# A greasy patch with polar edges: a nanobody against pyrroline-5-carboxylate reductase

The target was pyrroline-5-carboxylate reductase from a Flavobacteriaceae bacterium, possibly one domain of it. The enzyme family catalyzes the last step of proline synthesis. The binder was a nanobody, a single antibody domain that reaches its target mainly through three loops, CDR1 to CDR3. Both chains are numbered sequentially from their first residue.

Target sequence: MKVLVIGAGNMGLTYAEGMSKSKLLKKKNIMVLDKSEEKLQALHKIAHFDAFDALEDCVPKADIIFVAVKPYHAEDVFKSIQALVKPQQIIISIMQV

Starting binder sequence: QVQLQESGGGLVQAGGSLRLSCAASGTVSSIIIMGWYRQAPGKERELVAGIWIPGIPNYADSVKSRFTISRDNAKNTVYLQMNSLKPEDTAVYYCAALVVGPTVSEYWGQGTQVTVSS

Predicted complex (target, then binder):
């Protein structure tokens, strides 16, 4: 059972870190995606998540997908993953005002 | 805050069946996963079955085809139907829930004993 968090901002990292401490999930099953090189480097330094910079490398592998981007990016993310997602995958949008 | 109450454990002969129930109460609207773990004496706790919202099940290989997890959303209750029970299924069975909010939180029940005699 694999989880993908799209977006490694404050909200995305908070969720990924919380999930990594859960006994219901294993750290190896938590994937995080961000296209920012700065955030990818921070992921390698802060936590040993399975980090990705390309949607096609992680979206098909996930069972549940958290979209943890700012609201003005969410539509672009949904459009970008539309061709990659499968009918059984669950997508959850995490929005913060 | 979420509270979990297990029920349905007991003593059963090998080849028999039991149905476990886990009722969730409190702030249940933010639960994203409910599931069952078990711990046999002297062993580490292991995942048995989990269920994601809106109801996608996941099973450990050792219980596939024998166990079925289901959820009654109206009652915030998860069931574990255990068929073709074996002595190696003997353990304390724990219900757990993963809850999303400002952070991610995990809640556990007190456990229910399942004993399978040969």
């Amino acid at each position: 059972m694999k989880v993908l968090v799209i977006g490694a901002g404050n909200m995305g990292l908070t969720y990924a870190e919380g999930m990594s401490k859960s006994k219901l999930l294993k750290k190896k099953n938590i994937m995080v995606l961000d296209k920012s090189e700065e955030k990818l480097q921070a992921l390698h330094k802060i936590a040993h998540f399975d980090a990705f910079d390309a949607l096609e490398d992680c979206v098909p592998k996930a069972d549940i997908i958290f979209v943890a981007v700012k609201p003005y990016h969410a539509e672009d993310v949904f459009k970008s993953i539309q061709a990659l997602v499968k009918p059984q995958q669950i997508i959850i949008s995490i929005m913060q005002v | 805050q979420v509270q979990l109450q297990e029920s349905g454990g007991g003593l059963v002969q090998a080849g028999g069946s039991l149905r476990l129930s886990c009722a969730a109460s409190g702030t249940v609207s933010s639960i994203i996963i409910m599931g069952w773990y078990r711990q046999a004496p002297g062993k580490e706790r292991e995942l048995v079955a989990g269920i994601w919202i809106p109801g996608i099940p996941n099973y450990a290989d050792s219980v596939k085809s024998r166990f079925t997890i289901s959820r009654d959303n109206a009652k915030n209750t998860v069931y574990l139907q255990m068929n073709s029970l074996k002595p190696e299924d003997t353990a304390v069975y724990y219900c757990a829930a993963l809850v999303v909010g400002p952070t991610v939180s995990e809640y556990w029940g007190q456990g229910t004993q399942v004993t399978v005699s040969s």

The site posed a mixed chemical problem. Much of it was apolar: target Met1, Val3, Leu24, Leu25, Ile64, Phe66, Ile90 and Ile92, with Tyr15 and Met19 on nearby helices. Such a surface rewards greasy side chains that fit closely. Around it lay polar features, namely Ser22, Lys23, Asp63 and the exposed backbone of Lys23 and Leu24, which reward charge and hydrogen bonding. In the starting model, CDR2 covered the strands, while CDR3 covered the helices and the loop at residues 22 to 25.

Structures and outcomes alike were computed from modelled interfaces, not measured, so whether any of these designs really binds is unknown. Each variant was compared with the current lead, which at the outset was the starting design.

## p.Ile53Val with p.Ala97Leu

The interaction between the target and the p.Ile53Val, p.Ala97Leu variant was predicted to suffer. In the lead, binder Ile53 (CDR2) lightly touched target Ile90, and Ala97 (CDR3) lightly touched Leu24. The variant's model was too uncertain to show what replaced those contacts. One mutation trimmed a side chain and the other enlarged one, so either change of size may have been at fault. The lead stayed as it was.

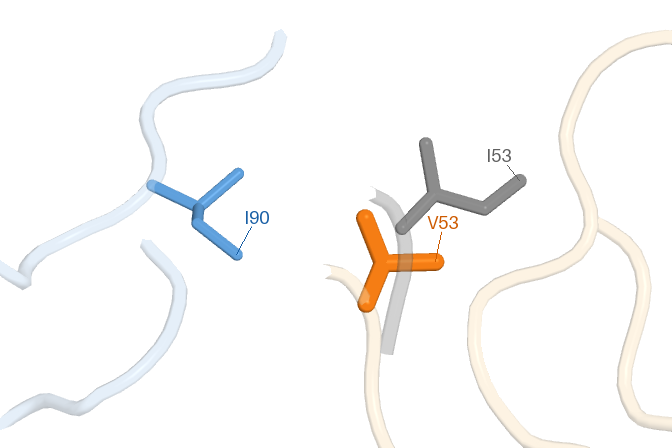
Close-up of p.Ile53Val near target Ile90, with the old side chain in gray, the new one in orange and the target in blue. The close-ups each come from a single predicted structure, whose polar contacts are dashed; only those that persist from model to model count as bonds in the text.

## p.Asn58Arg

When p.Asn58Arg was applied, contact with the target was expected to persist essentially unchanged in strength. Asn58, in CDR2, had packed against target Met1, whereas Arg58 only grazed it. Losing that packing at no predicted cost suggests that the original contact contributed little. The mutation was not carried forward.

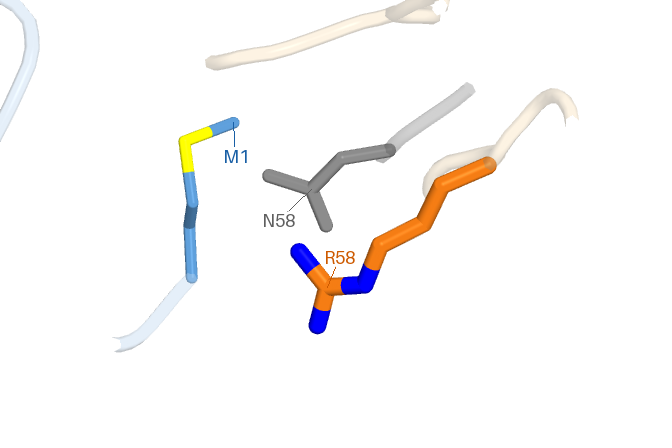
Close-up of p.Asn58Arg beside target Met1.

## p.Ile32Glu with p.Ala96Leu

This binder, carrying p.Ile32Glu and p.Ala96Leu, was predicted to underperform the current lead. Ile32 (CDR1) had brushed target Phe66, and Ala96 (CDR3) had packed on Leu24; neither replacement could be placed reliably. A negative charge is a poor match for an aromatic, apolar neighbor, which may explain part of the loss, but the bulkier residue 96 could also have contributed. The lead was kept.

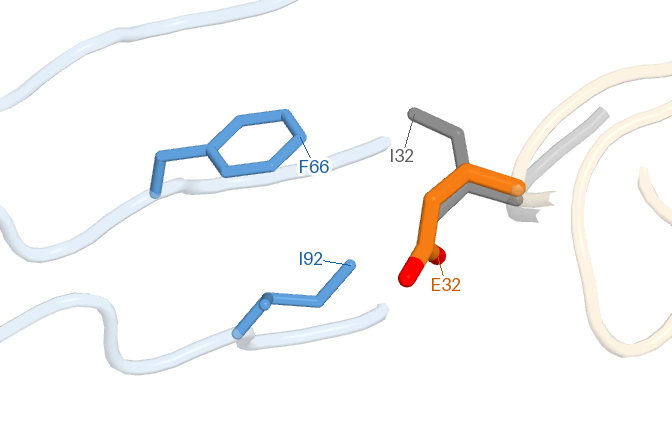
Close-up of p.Ile32Glu near target Phe66 and Ile92.

## p.Val100Pro

In summary, for p.Val100Pro and binding to the target, the predicted direction was downward. Val100, in CDR3, had packed on target Tyr15, and its neighbor Gly101 made a backbone hydrogen bond to the same residue. The new model gave no dependable view of Pro100. Proline is rigid, so it may not have suited the loop shape needed here. The mutation was dropped.

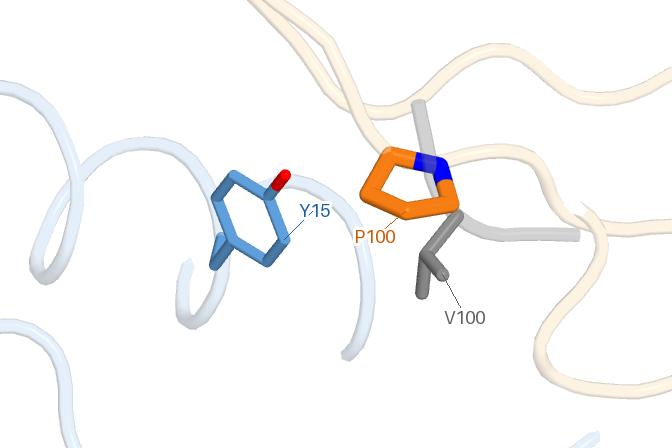
Close-up of p.Val100Pro near target Tyr15.

## p.Trp52Leu with p.Asn58Leu

p.Trp52Leu with p.Asn58Leu: no change in binding, according to the prediction. Trp52 (CDR2) had spread over target Met1, Val3, Leu25 and Ile64; the smaller Leu52 covered only Ile64 and Ile90. Leu58 kept the packing on Met1 that Asn58 had made. Both new residues were apolar against an apolar surface, which may be why the loss of tryptophan's broad contact was tolerated. The lead did not change.

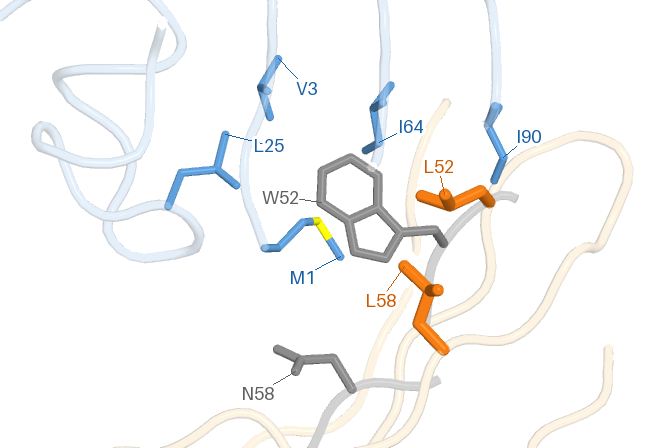
Close-up of p.Trp52Leu and p.Asn58Leu over target Met1, Val3, Leu25, Ile64 and Ile90.

## p.Ile56Leu

The interaction between the target and the p.Ile56Leu variant was predicted to be unaffected. Ile56, in CDR2, had made only light contact with target Gln88 and Ile90, and the position of Leu56 was unclear. Isoleucine and leucine are equal in size and both apolar, so a small effect at a lightly used position is unsurprising. The lead kept Ile56.

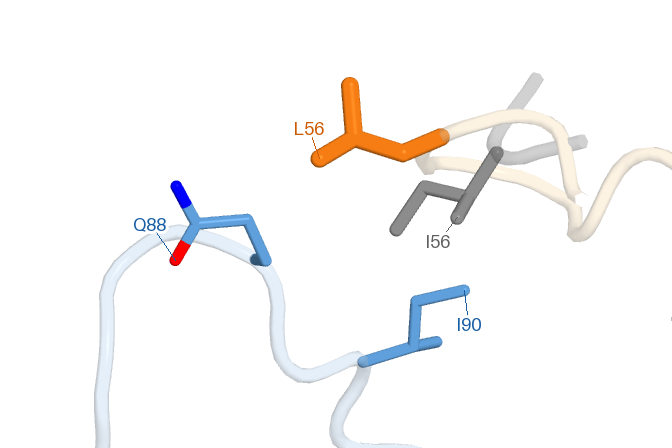
Close-up of p.Ile56Leu near target Gln88 and Ile90.

## p.Leu98Thr with p.Val100Asp

When p.Leu98Thr and p.Val100Asp were applied, contact with the target was expected to weaken. Both positions lie in CDR3, where Leu98 had packed on target Leu24 and Val100 on Tyr15. No trustworthy arrangement emerged for the new residues. The pair swapped two greasy side chains for a polar one and a charged one, a likely mismatch with these neighbors, though their shares cannot be separated. Neither was kept.

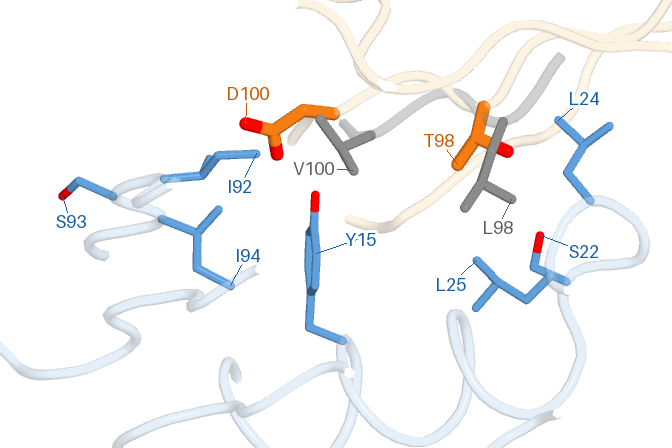
Close-up of p.Leu98Thr and p.Val100Asp near target Tyr15, Leu24 and Leu25.

## p.Ile56Phe with p.Glu106Tyr

This binder, carrying p.Ile56Phe and p.Glu106Tyr, was predicted to underperform the current lead. Ile56 had touched Gln88 and Ile90 only lightly. Glu106 (CDR3) had done far more: it hydrogen-bonded to target Ser22 and to the backbone of Lys23 and Leu24, and packed on all three residues. Neither new side chain could be placed with confidence. Tyrosine lacks glutamate's negative charge, which probably suited the neighborhood of Lys23, but the larger residue 56 leaves some doubt. The lead was retained.

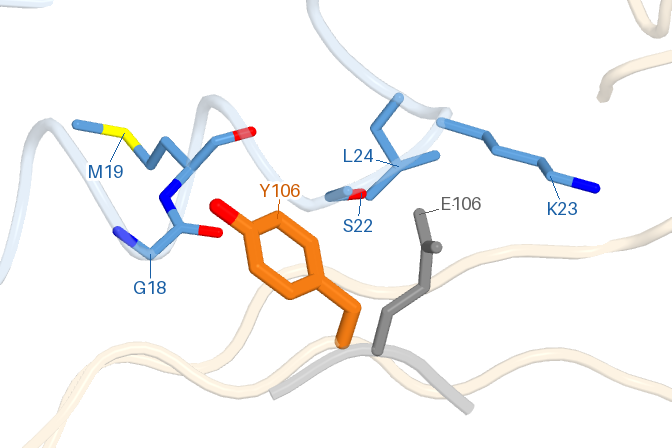
Close-up of p.Glu106Tyr near target Ser22, Lys23 and Leu24.

## p.Ile56Thr with p.Ser105Thr

In summary, for p.Ile56Thr, p.Ser105Thr and binding to the target, the predicted direction was upward, and by a large margin. Yet Thr56 lost the light contacts of Ile56, and residue 105 (CDR3) made no steady contact before or after. Elsewhere, binder Ile33 gained packing on target Met1 and Leu98 on Ser22, while Glu106 lost its hydrogen bond to the backbone of Lys23. These modest shifts do not account for so large a gain. Both mutations were carried forward in a new lead.

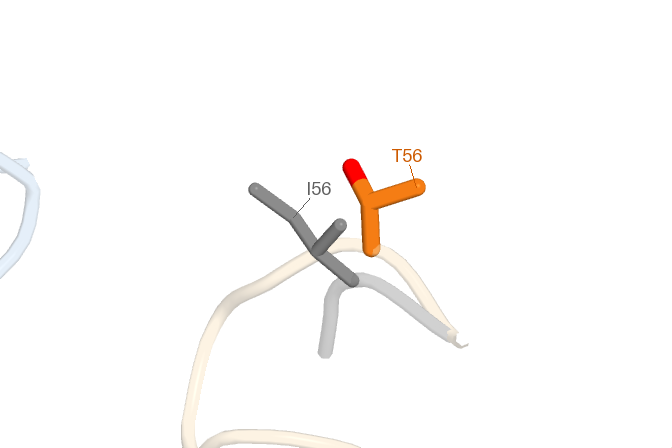
Close-up of p.Ile56Thr, with the old binder laid onto the new pose and no target residue close enough to be drawn.

## p.Gly35Ser with p.Gly50Asn

p.Gly35Ser with p.Gly50Asn: no change in binding was predicted. Residue 35 (CDR1) touched target Leu24 lightly in both models, while residue 50 (CDR2) lost its light touch there. Trp52 gained Val3 and Leu25, and Ile53 gained Ile90; against that, Ile33 let go of Met1 and Leu24, and Tyr37 of Lys23. Gains and losses may simply have balanced. Both glycines stayed in the lead.

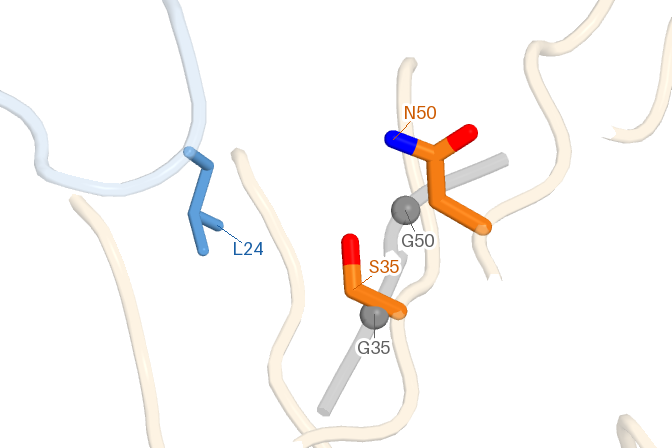
Close-up of p.Gly35Ser and p.Gly50Asn near target Leu24.

## p.Pro54Thr

The interaction between the target and the p.Pro54Thr variant was predicted to benefit. In CDR2, Pro54 had packed on target Ile90; Thr54 packed on Met1 instead. Ile32 gained Phe66, and Trp52 gained Val3 and Leu25. In exchange, Ile33 lost Met1, and Tyr37 lost both its packing on Leu24 and its hydrogen bond to that residue's backbone. The added apolar contacts may have outweighed these losses. Thr54 joined the lead.

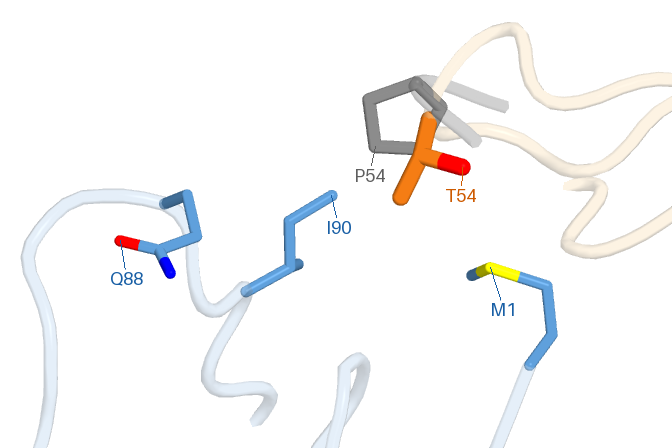
Close-up of p.Pro54Thr near target Met1, Gln88 and Ile90.

## p.Ala96Phe with p.Glu106Leu

When p.Ala96Phe and p.Glu106Leu were applied, contact with the target was expected to weaken greatly. Ala96 had packed on target Leu24, and Glu106 had hydrogen-bonded to Ser22 and to the backbone of Lys23. The new side chains had no reliable placement. Leucine cannot replace glutamate's charge or its hydrogen bonds, a probable cause, although the much bulkier residue 96 may have added to the harm. The lead was unchanged.

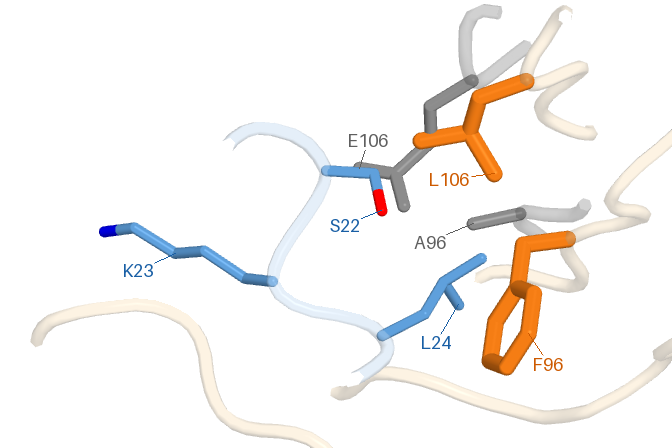
Close-up of p.Ala96Phe and p.Glu106Leu near target Ser22, Lys23 and Leu24.

## p.Trp52Met with p.Val99Ser

This binder, carrying p.Trp52Met and p.Val99Ser, was predicted to outperform the current lead. Trp52 had packed on target Met1, Val3, Leu25, Asn29 and Ile64; Met52 kept Met1 and Ile64 and added Asp63. Residue 99 (CDR3) had no steady contact in either model. Ile32 and Ile53 both gained Ile64, and Ile33 exchanged Leu25 for Met1, while Thr54 lost Met1 and Glu106 lost Leu24. The slimmer methionine may have left its neighbors more room, but the serine's share is unknown. Both mutations entered the lead.

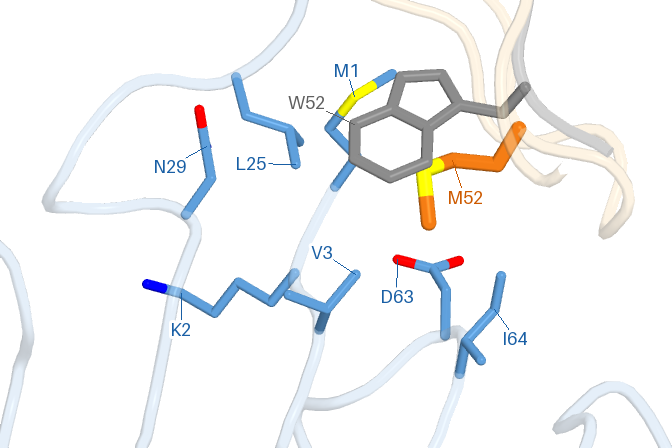
Close-up of p.Trp52Met near target Met1, Leu25, Asp63 and Ile64.

## p.Gly50Leu with p.Val104Ile

In summary, for p.Gly50Leu, p.Val104Ile and binding to the target, the predicted direction was steeply downward. The local contacts actually grew: Leu50 packed on target Met1, which Gly50 had only grazed, and Ile104 (CDR3) kept Tyr15, Gly18 and Met19 while adding Phe66. Meanwhile, Ile32 traded Phe66 for Ile92, and Ile33 traded Leu24 for Ile64. The added bulk may have disturbed a close fit, at either position or both. The lead stood.

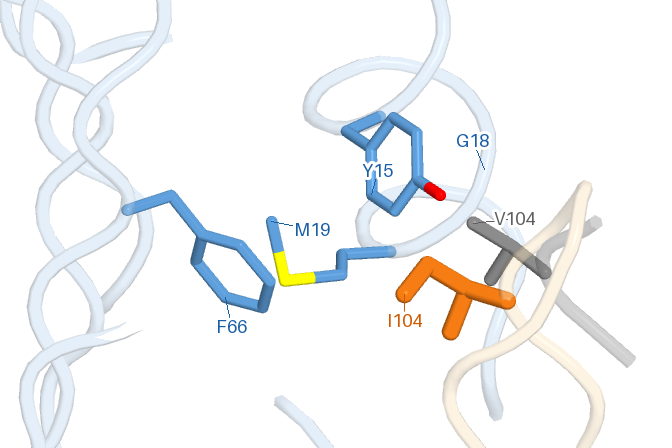
Close-up of p.Val104Ile near target Tyr15, Gly18, Met19 and Phe66.

## p.Gly50Tyr with p.Val100Ile

p.Gly50Tyr with p.Val100Ile: a much worse binder, by prediction. Tyr50 packed on target Met1, but Ile100 kept only Tyr15 and Phe66, losing the Met19 contact of Val100. Ile32 also lost Phe66, and Ile33 moved from Met1 to Leu25. Extra size again accompanied a poorer fit, with the two positions' effects inseparable. Neither mutation was kept.

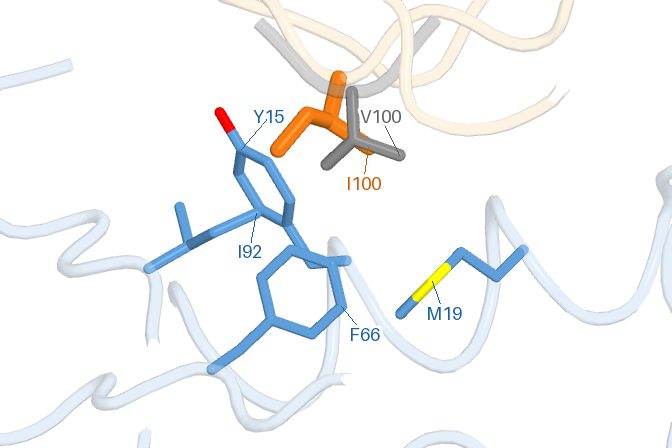
Close-up of p.Val100Ile near target Tyr15, Met19 and Phe66.

## p.Val104Leu

The interaction between the target and the p.Val104Leu variant was predicted to suffer. Leu104 packed on the same target residues as Val104: Tyr15, Gly18 and Met19. The differences lay elsewhere, as Ile32 lost Phe66, Val100 lost Met19, and Ile33 exchanged Met1 for Leu25. Leucine's larger size may have nudged the binder out of its preferred fit. Val104 remained in the lead.

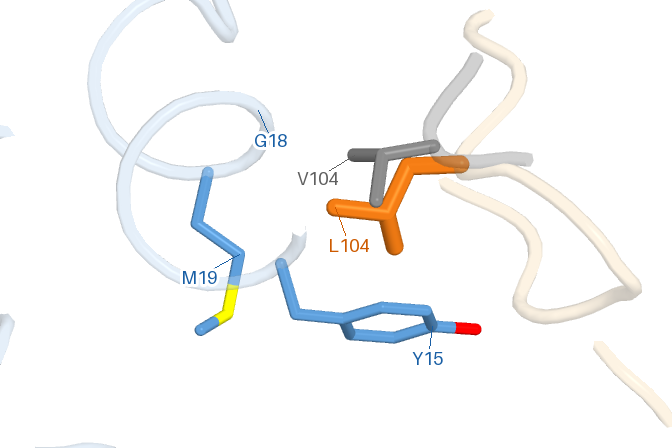
Close-up of p.Val104Leu near target Tyr15, Gly18 and Met19.

## The best design

The best predicted design was therefore the lead carrying p.Trp52Met, p.Pro54Thr, p.Ile56Thr, p.Val99Ser and p.Ser105Thr. It was predicted to bind far better than the starting design, with moderate confidence in its modelled interface.

Final binder sequence: QVQLQESGGGLVQAGGSLRLSCAASGTVSSIIIMGWYRQAPGKERELVAGIMITGTPNYADSVKSRFTISRDNAKNTVYLQMNSLKPEDTAVYYCAALSVGPTVTEYWGQGTQVTVSS

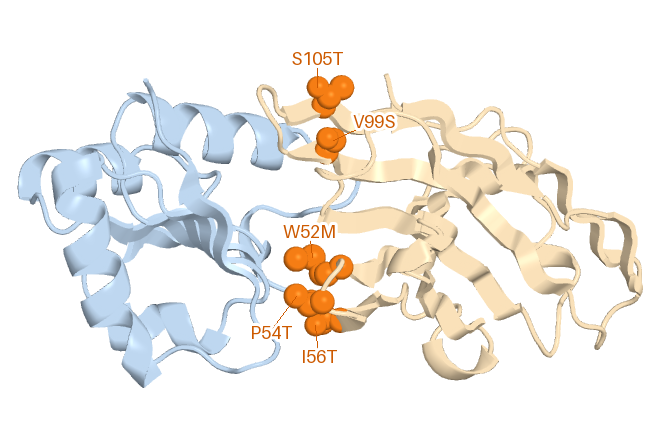
The whole final complex, with the target in pale blue, the binder in pale orange and the side chains that differ from the start as orange spheres.

## What this target wants from a binder

The predictions favored a closely fitted apolar core with a few well-placed polar groups. In CDR3, valine at 100 and 104 served the surface around target Tyr15 and Met19. Proline at 100 and leucine at 104 each hurt alone, and the other replacements there failed in pairs. Glu106 appeared valuable beside Ser22 and Lys23: both of its replacements fared worse, though never in isolation. Small Ala96 and greasy Leu98 looked worth keeping, on similarly paired evidence.

In CDR1, Ile32 suited Phe66 and Ile64, and a charge there is best avoided. In CDR2, residue 52 needed to be apolar but not broad. Threonine at 54 helped by itself; threonine at 56 helped alongside p.Ser105Thr. In the final model both hydrogen-bonded to Asp63, a plausible role for small polar side chains at this edge. Position 58 was tolerant.

Bulk called for the most caution. Large residues at 50 appeared only in much weaker pairs, and added contacts there did not bring better predicted binding. The predictions favor preserving the fit over filling every gap.